# Reading a nanobody interface on a UspA domain

The surface this nanobody covers brings together a loop, one face of a helix and a short piece of strand. It belongs to a UspA domain-containing protein from an unclassified Acidobacteriota bacterium. All structures and binding changes here come from computer prediction, with nothing measured in the lab.

Target sequence: MKKAPKKILVSLKQASDAGELINLARHVAAPGARITALHVVEVPAATPLGAEDRALDAPAEAVERAVKKLARKHRGVKIAVRLLRARHAGKAIADELKEGKFDLAVMSYHHKRSLAELLLGTTASYLAKHAPCRLLMSVPPRR

Starting nanobody: EVQLVESGGGVVQPGGSLRLSCVASRITLSSLDPAWYRQTPGNQRDWLATITRTGKATYADSVKGRFTVSRDNAKNTVYLQMNSLRPEDTALYYCRDVRSIYWGQGTLVTVSS

Predicted starting complex, target first:
């Protein structure tokens, strides 16, 4: 029998996903579980990984603010935020899941596809193949 | 959160040398890839040098040959040795892991006669 997860990573692509995905994580979490909301700033190959770039970093700060607000609202659950710069979001998330020994990863998967997503795959496609733990995908209805 | 704290800035004459220090707090340096940056008023921070956890150092063209980055994992400290300093090296200097988005207070270097 599988236990309810005690260590959950919520992958946030944007601040607006935080409420839904953190609530989903809270609903499946074991009592006393820890939720880590991870946002990866994907830095293009042409930009040095450590270079300051407000256009890349400002959305991460918005995610951080949104998660901190939710953490204060839900004081009965340990919710932390982690921001990380990387070349490849999927690989960075998989590495964090392995290193942190997470029981569950939670993320959103959007229906709309671009040609680039179709040819290159997505973060969700990478994690479906490489996540070292169970993956829960929220798939919003089409509009 | 800030993981690295800069120090060692000061006033130095052109042609002089200065060594900056960057101390890791509550985290082991061996798990980080620290980098040095500098900022003048009104500009973004410019990358200067990175030293990976395996000890590989890389440099921006503007400082190559004059600046040397090094690490001492036993002291949890990264160093930036700055030689042949010029007035245009006057800036606020920062140290940060390349994967972090957080900045410390920086340490001021002034190159002036």
């Amino acid at each position: 029998m599988k236990k309810a997860p005690k260590k959950i990573l919520v992958s946030l692509k944007q601040a607006s996903d935080a409420g839904e995905l953190i609530n989903l994580a809270r609903h499946v979490a074991a009592p006393g579980a820890r939720i880590t909301a991870l946002h990866v700033v994907e830095v293009p190959a042409a930009t040095p990984l450590g270079a300051e770039d407000r256009a890349l970093d400002a959305p991460a700060e918005a995610v951080e603010r949104a998660v901190k607000k939710l953490a204060r609202k839900h004081r009965g659950v340990k919710i932390a935020v982690r921001l990380l710069r990387a070349r490849h979001a999927g690989k960075a998330i998989a590495d964090e899941l392995k290193e942190g020994k997470f029981d569950l990863a939670v993320m959103s998967y959007h229906h709309k596809r671009s040609l680039a997503e179709l040819l290159l795959g997505t973060t969700a496609s990478y994690l479906a193949k490489h996540a070292p733990c169970r993956l829960l995908m929220s798939v919003p209805p089409r509009r | 959160e800030v993981q690295l704290v800069e120090s060692g800035g000061g006033v130095v004459q052109p042609g002089g040398s200065l060594r900056l220090s960057c101390v890791a707090s509550r985290i082991t340096l061996s798990s980080l890839d620290p980098a040095w940056y500098r900022q003048t008023p009104g500009n973004q921070r410019d990358w200067l040098a990175t030293i990976t956890r395996t000890g590989k150092a890389t440099y921006a063209d503007s400082v190559k040959g004059r600046f040397t980055v090094s690490r001492d994992n036993a002291k949890n400290t990264v160093y930036l040795q700055m030689n042949s300093l010029r007035p245009e090296d006057t800036a606020l200097y920062y140290c940060r892991d390349v994967r972090s988005i957080y900045w410390g207070q920086g340490t001021l270097v002034t190159v002036s006669s």

The target's loop spans P48 to E52, its helix presents D57, A60, E61, E64 and K68, and its strand supplies L83 to R85. Residues are numbered sequentially along each chain, without an antibody numbering scheme.

Every swap is in the binder, and each design is compared with the parent sequence, meaning the best one so far. The starting nanobody has no reliably predicted position on the target.

## R96->G and S100->E

Q: How do R96->G and S100->E, both in CDR3, alter predicted recognition of the target?

A: Predicted recognition worsens, so the parent sequence stays. The pair removes a positive charge and adds a negative one, but neither version docks convincingly, leaving no contacts to explain the drop.

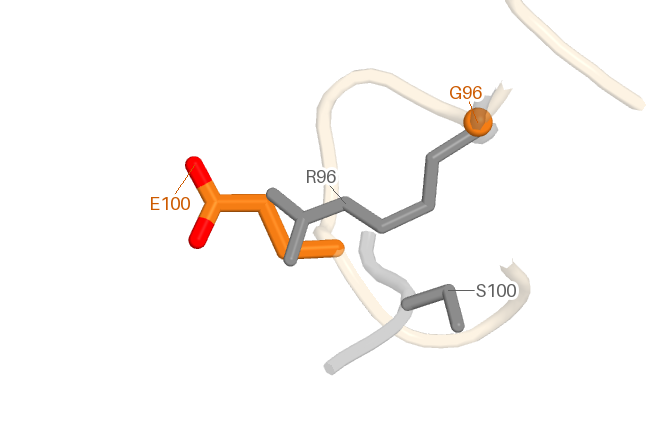
R96->G and S100->E, with the old binder laid onto the new pose, show old side chains in gray and new ones in orange, while no target residue (blue in these close-ups) is near enough to draw. Throughout, dashed lines are the polar contacts of just the one model drawn; the discussion ignores those that don't recur across predictions.

## R96->G

Q: Does R96->G alone make the modelled binder stickier?

A: No, it is predicted to be less sticky and is dropped. Placement remains uncertain, but losing the arginine is evidently costly by itself. Glycine may leave CDR3 too flexible.

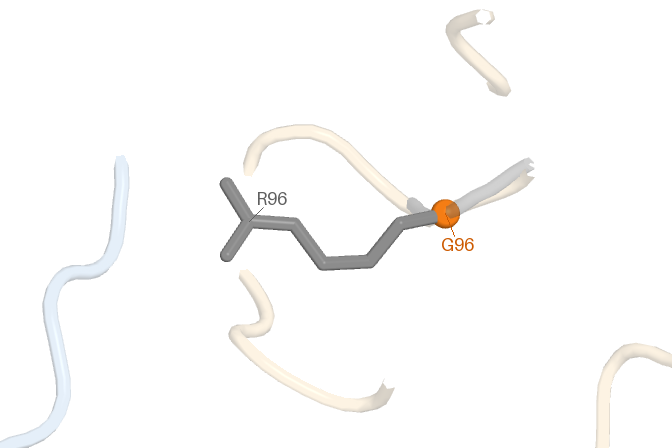
R96->G is shown with the old binder laid onto the new pose and no target residue close enough to draw.

## S100->T

Q: Claim: the S100->T variant and the parent sequence are predicted to bind about equally. True or false?

A: True, and the parent sequence is retained. Threonine keeps serine's hydroxyl and adds a methyl group, a small change that leaves the docking unresolved.

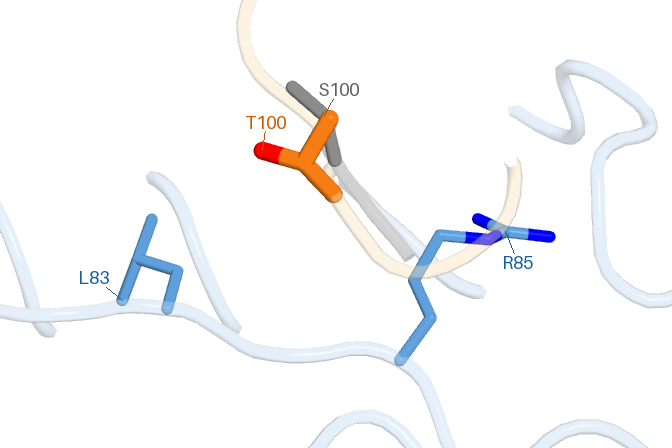
S100->T is shown near target L83 and R85.

## R99->T and S100->Y

Q: Does the variant with R99->T and S100->Y in CDR3 show enhanced predicted affinity?

A: No, predicted affinity is diminished, and both swaps are discarded. One shortens a side chain and the other adds a bulky ring. Without a dependable pose, the cause is unclear.

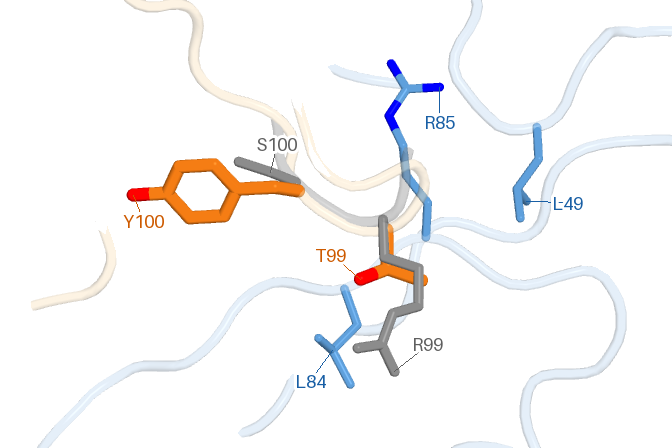
R99->T and S100->Y are shown near target L49, L84 and R85.

## I101->Q and Y102->F

Q: What do I101->Q and Y102->F in CDR3 do to modelled recognition?

A: Modelled recognition worsens, so neither is kept. Position 101 turns polar and position 102 loses its hydroxyl. Either could matter, but there is still no settled interface to inspect.

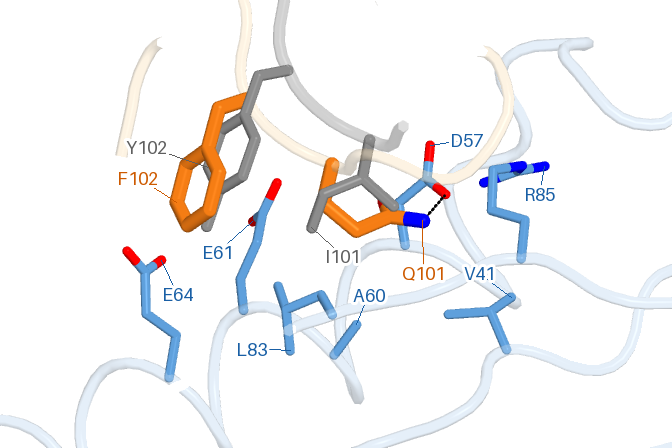
I101->Q and Y102->F are shown with target residues including D57, E61, E64 and L83.

## S100->V and Y102->K

Q: Are S100->V and Y102->K expected to make the binder stickier?

A: No, it is expected to be less sticky, and the parent sequence stands. A hydroxyl gives way to a methyl branch and an aromatic ring to a flexible, charged chain. The docking is too uncertain to say why this fares worse.

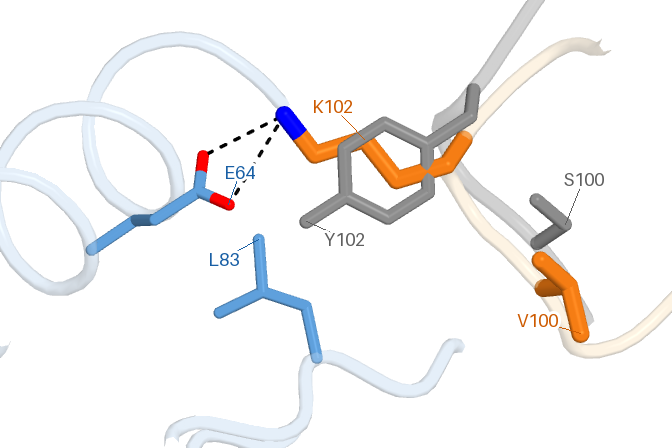
S100->V and Y102->K are shown near target E64 and L83.

## R99->H

Q: Claim: R99->H leaves predicted binding about the same. True or false?

A: False; the variant is predicted to bind better and becomes the parent sequence. A well-defined pose appears, with binder H99 resting against target L49 and forming a backbone-to-backbone hydrogen bond with target R85.

A compact, mostly neutral ring plausibly suits a spot between a leucine and an arginine better than a long positive chain does. Removing the charge may not be enough, since threonine here fared worse, albeit alongside S100->Y.

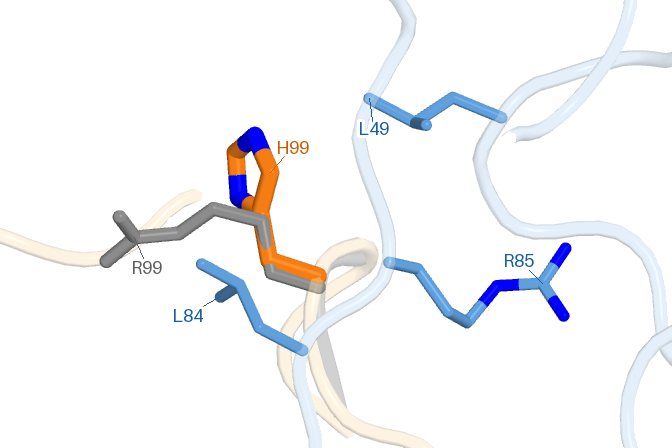
R99->H is shown with target L49, L84 and R85.

## H99->K and Y102->M

Q: Does combining H99->K with Y102->M enhance computed affinity?

A: No, computed affinity is greatly diminished, and the pair is rejected. The defined pose disappears, along with H99's contacts. In the parent sequence, binder Y102 hydrogen-bonds to target E64 and lies against E64 and L83.

Methionine lacks tyrosine's hydroxyl, and lysine restores a positive charge near target R85. Either could contribute.

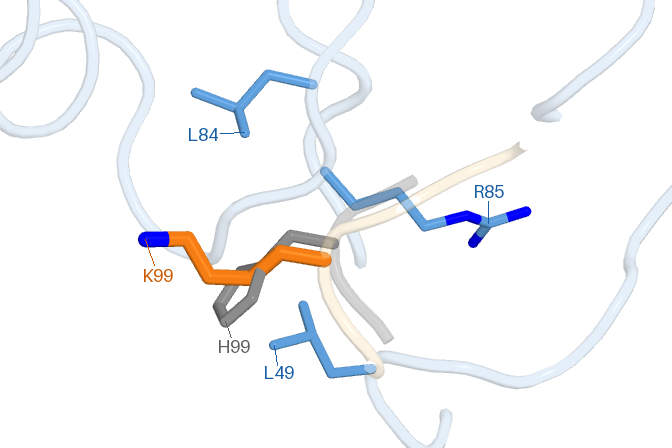
H99->K is shown with target L49, L84 and R85.

## R53->S

Q: How does R53->S in CDR2 alter predicted recognition?

A: Predicted recognition is essentially unchanged, so the parent sequence keeps R53. Neither side chain touches the target consistently, which probably explains why such a large chemical change matters so little.

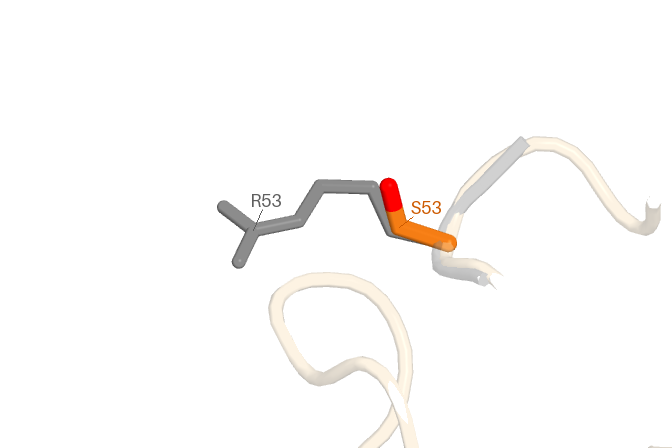
R53->S is shown with no target residue close enough to draw.

## R96->Q

Q: Does R96->Q make the binder stickier in the model?

A: No, it is predicted to be far less sticky and is set aside. Binder R96 sits near target R85, so removing its charge might seem helpful. However, R96 also hydrogen-bonds to the backbone of target G50, and with glutamine the binder loses its clear placement. Arginine's reach or its role in shaping CDR3 may outweigh the repulsion.

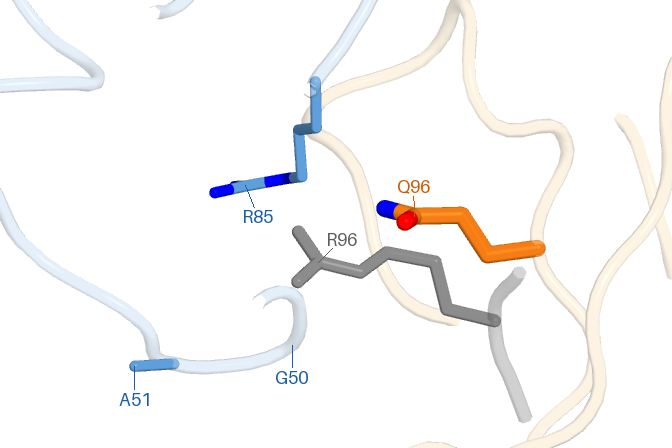
R96->Q is shown with target G50, A51 and R85.

## T52->F and V98->I

Q: Claim: with T52->F in CDR2 and V98->I in CDR3, predicted binding matches the parent sequence. True or false?

A: False; the variant is predicted to bind far better and becomes the parent sequence. Binder T52 had no lasting contact, whereas F52 leans on target L49. I98 keeps valine's contacts with target L49 and G50, and its backbone gains a hydrogen bond to R85.

The pose also shifts. Binder framework residue W47 now meets target P48 and G50, while binder I101 leaves R85. H99 leaves L49 and trades its backbone-to-backbone bond for a different hydrogen bond to R85's backbone. Fuller hydrophobic cover of the target loop is a likely benefit, though neither swap can be credited alone.

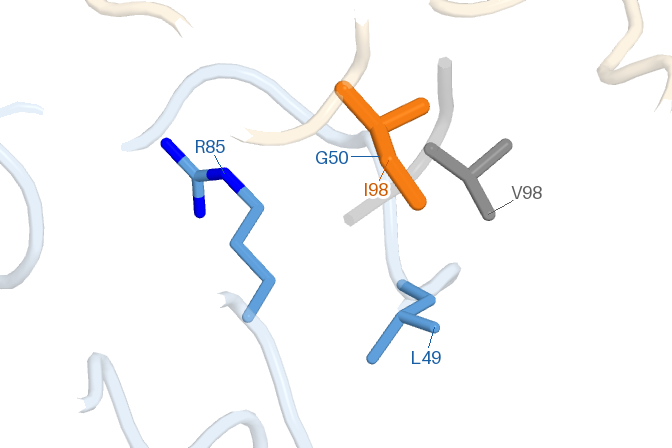
V98->I is shown with target L49, G50 and R85.

## F52->L and I98->V

Q: Does the variant with F52->L and I98->V show enhanced modelled affinity?

A: No, modelled affinity falls sharply, and both swaps are dropped. Both side chains around target L49 shrink, and the binder no longer docks reliably. V98 supported a clear pose when position 52 was threonine, so leucine seems a poor fit there despite being hydrophobic.

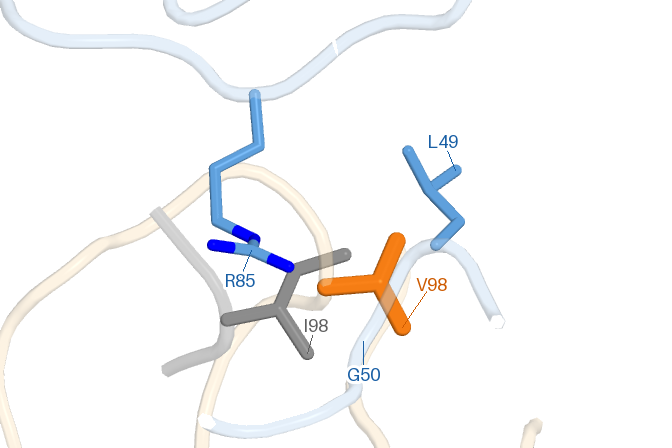
I98->V is shown with target L49, G50 and R85.

## I98->P

Q: How does I98->P change predicted recognition?

A: Predicted recognition worsens greatly, so I98 stays. Proline still touches target L49 but loses the G50 contact and the backbone hydrogen bond to R85. Binder Y37 and W47 also let go of the target loop.

Binder R96 now meets G50 and H99 regains its earlier contacts, without making up the loss. Proline's rigid ring and missing backbone NH probably disturb how CDR3 lies against the target.

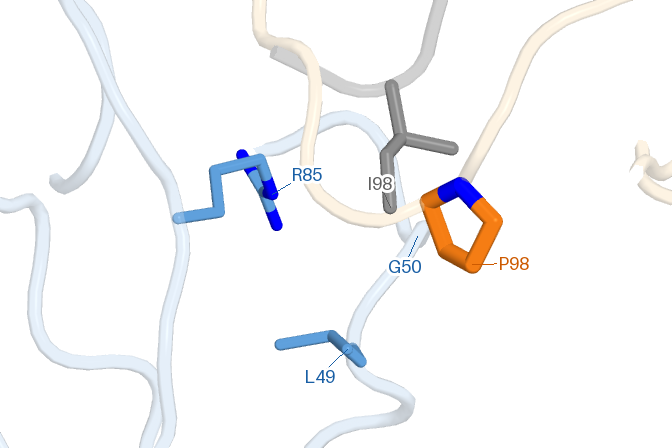
I98->P is shown with target L49, G50 and R85.

## R96->A and Y102->F

Q: Do R96->A and Y102->F yield a stickier binder in the prediction?

A: No, it is predicted to be much less sticky, and the parent sequence is retained. No trustworthy pose remains. Phenylalanine lacks the hydroxyl that likely makes binder Y102's hydrogen bonds to target E64 and K68.

In this parent sequence, R96 merely lies near the like-charged target R85, so its contacts do not explain why it would be needed. The effects of these swaps cannot be separated.

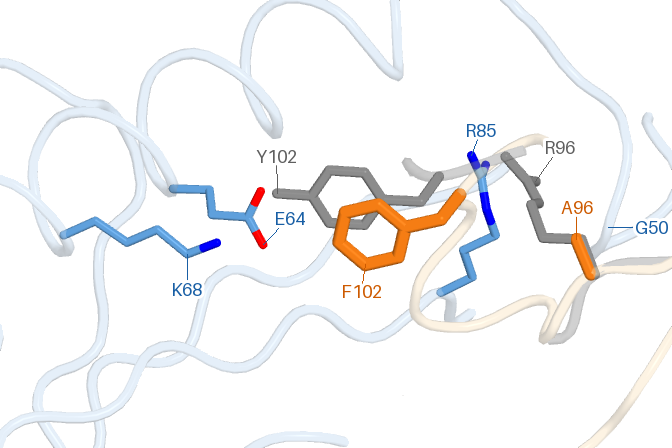
R96->A and Y102->F are shown with target G50, E64, K68 and R85, with the variant laid onto the earlier design's pose.

## T54->S and I101->L

Q: Does the variant with T54->S in CDR2 and I101->L in CDR3 show enhanced predicted affinity?

A: Yes, predicted affinity is enhanced, and both swaps are carried forward. Position 54 makes no regular contact before or after. Binder I101 touches target E61 and L83, while L101 also reaches D57 and A60. Leucine branches farther from the backbone, which may fit the helix better, but neither swap is tested alone.

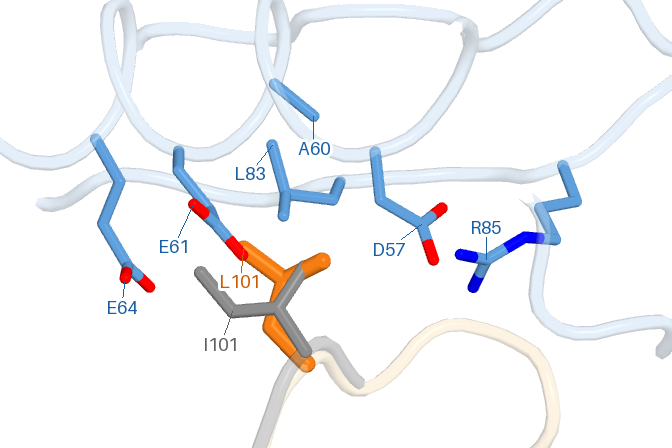
I101->L is shown with target residues including D57, A60, E61 and L83.

## The resulting nanobody

The best design carries T52->F, T54->S, V98->I, R99->H and I101->L. It has a confidently modelled interface and is predicted to bind far better than the start.

Final sequence: EVQLVESGGGVVQPGGSLRLSCVASRITLSSLDPAWYRQTPGNQRDWLATIFRSGKATYADSVKGRFTVSRDNAKNTVYLQMNSLRPEDTALYYCRDIHSLYWGQGTLVTVSS

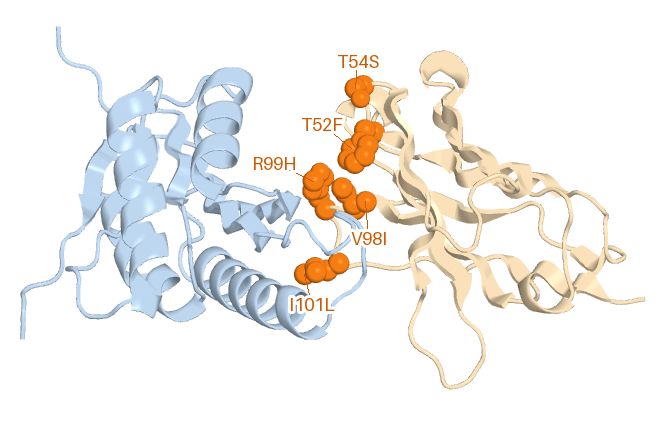
The whole final complex shows the target in pale blue and the binder in pale orange, with side chains that differ from the start as orange spheres.

## What this target wants

At the target loop, the predictions favor hydrophobic and aromatic cover. Binder F52 and I98 meet L49, W47 lies over P48, G50 and A51, and Y37 hydrogen-bonds to G50's backbone. Target E52 forms a salt bridge with binder R45 and touches W103. These framework residues are never varied, so their importance is inferred from contacts alone.

Along the target strand, the predictions favor hydrogen bonding to R85 from binder I98 and H99, with the histidine resting against L84 and R85. At the helix, they favor a hydrophobic side chain such as binder L101, reaching across to target L83, and a tyrosine at 102 to hydrogen-bond with target E64.

The predictions argue against proline at binder position 98, leucine at 52, and replacing R96, despite its positive neighbor. Long positive side chains at 99 and loss of Y102 also look unfavorable, although much of that evidence comes from paired swaps.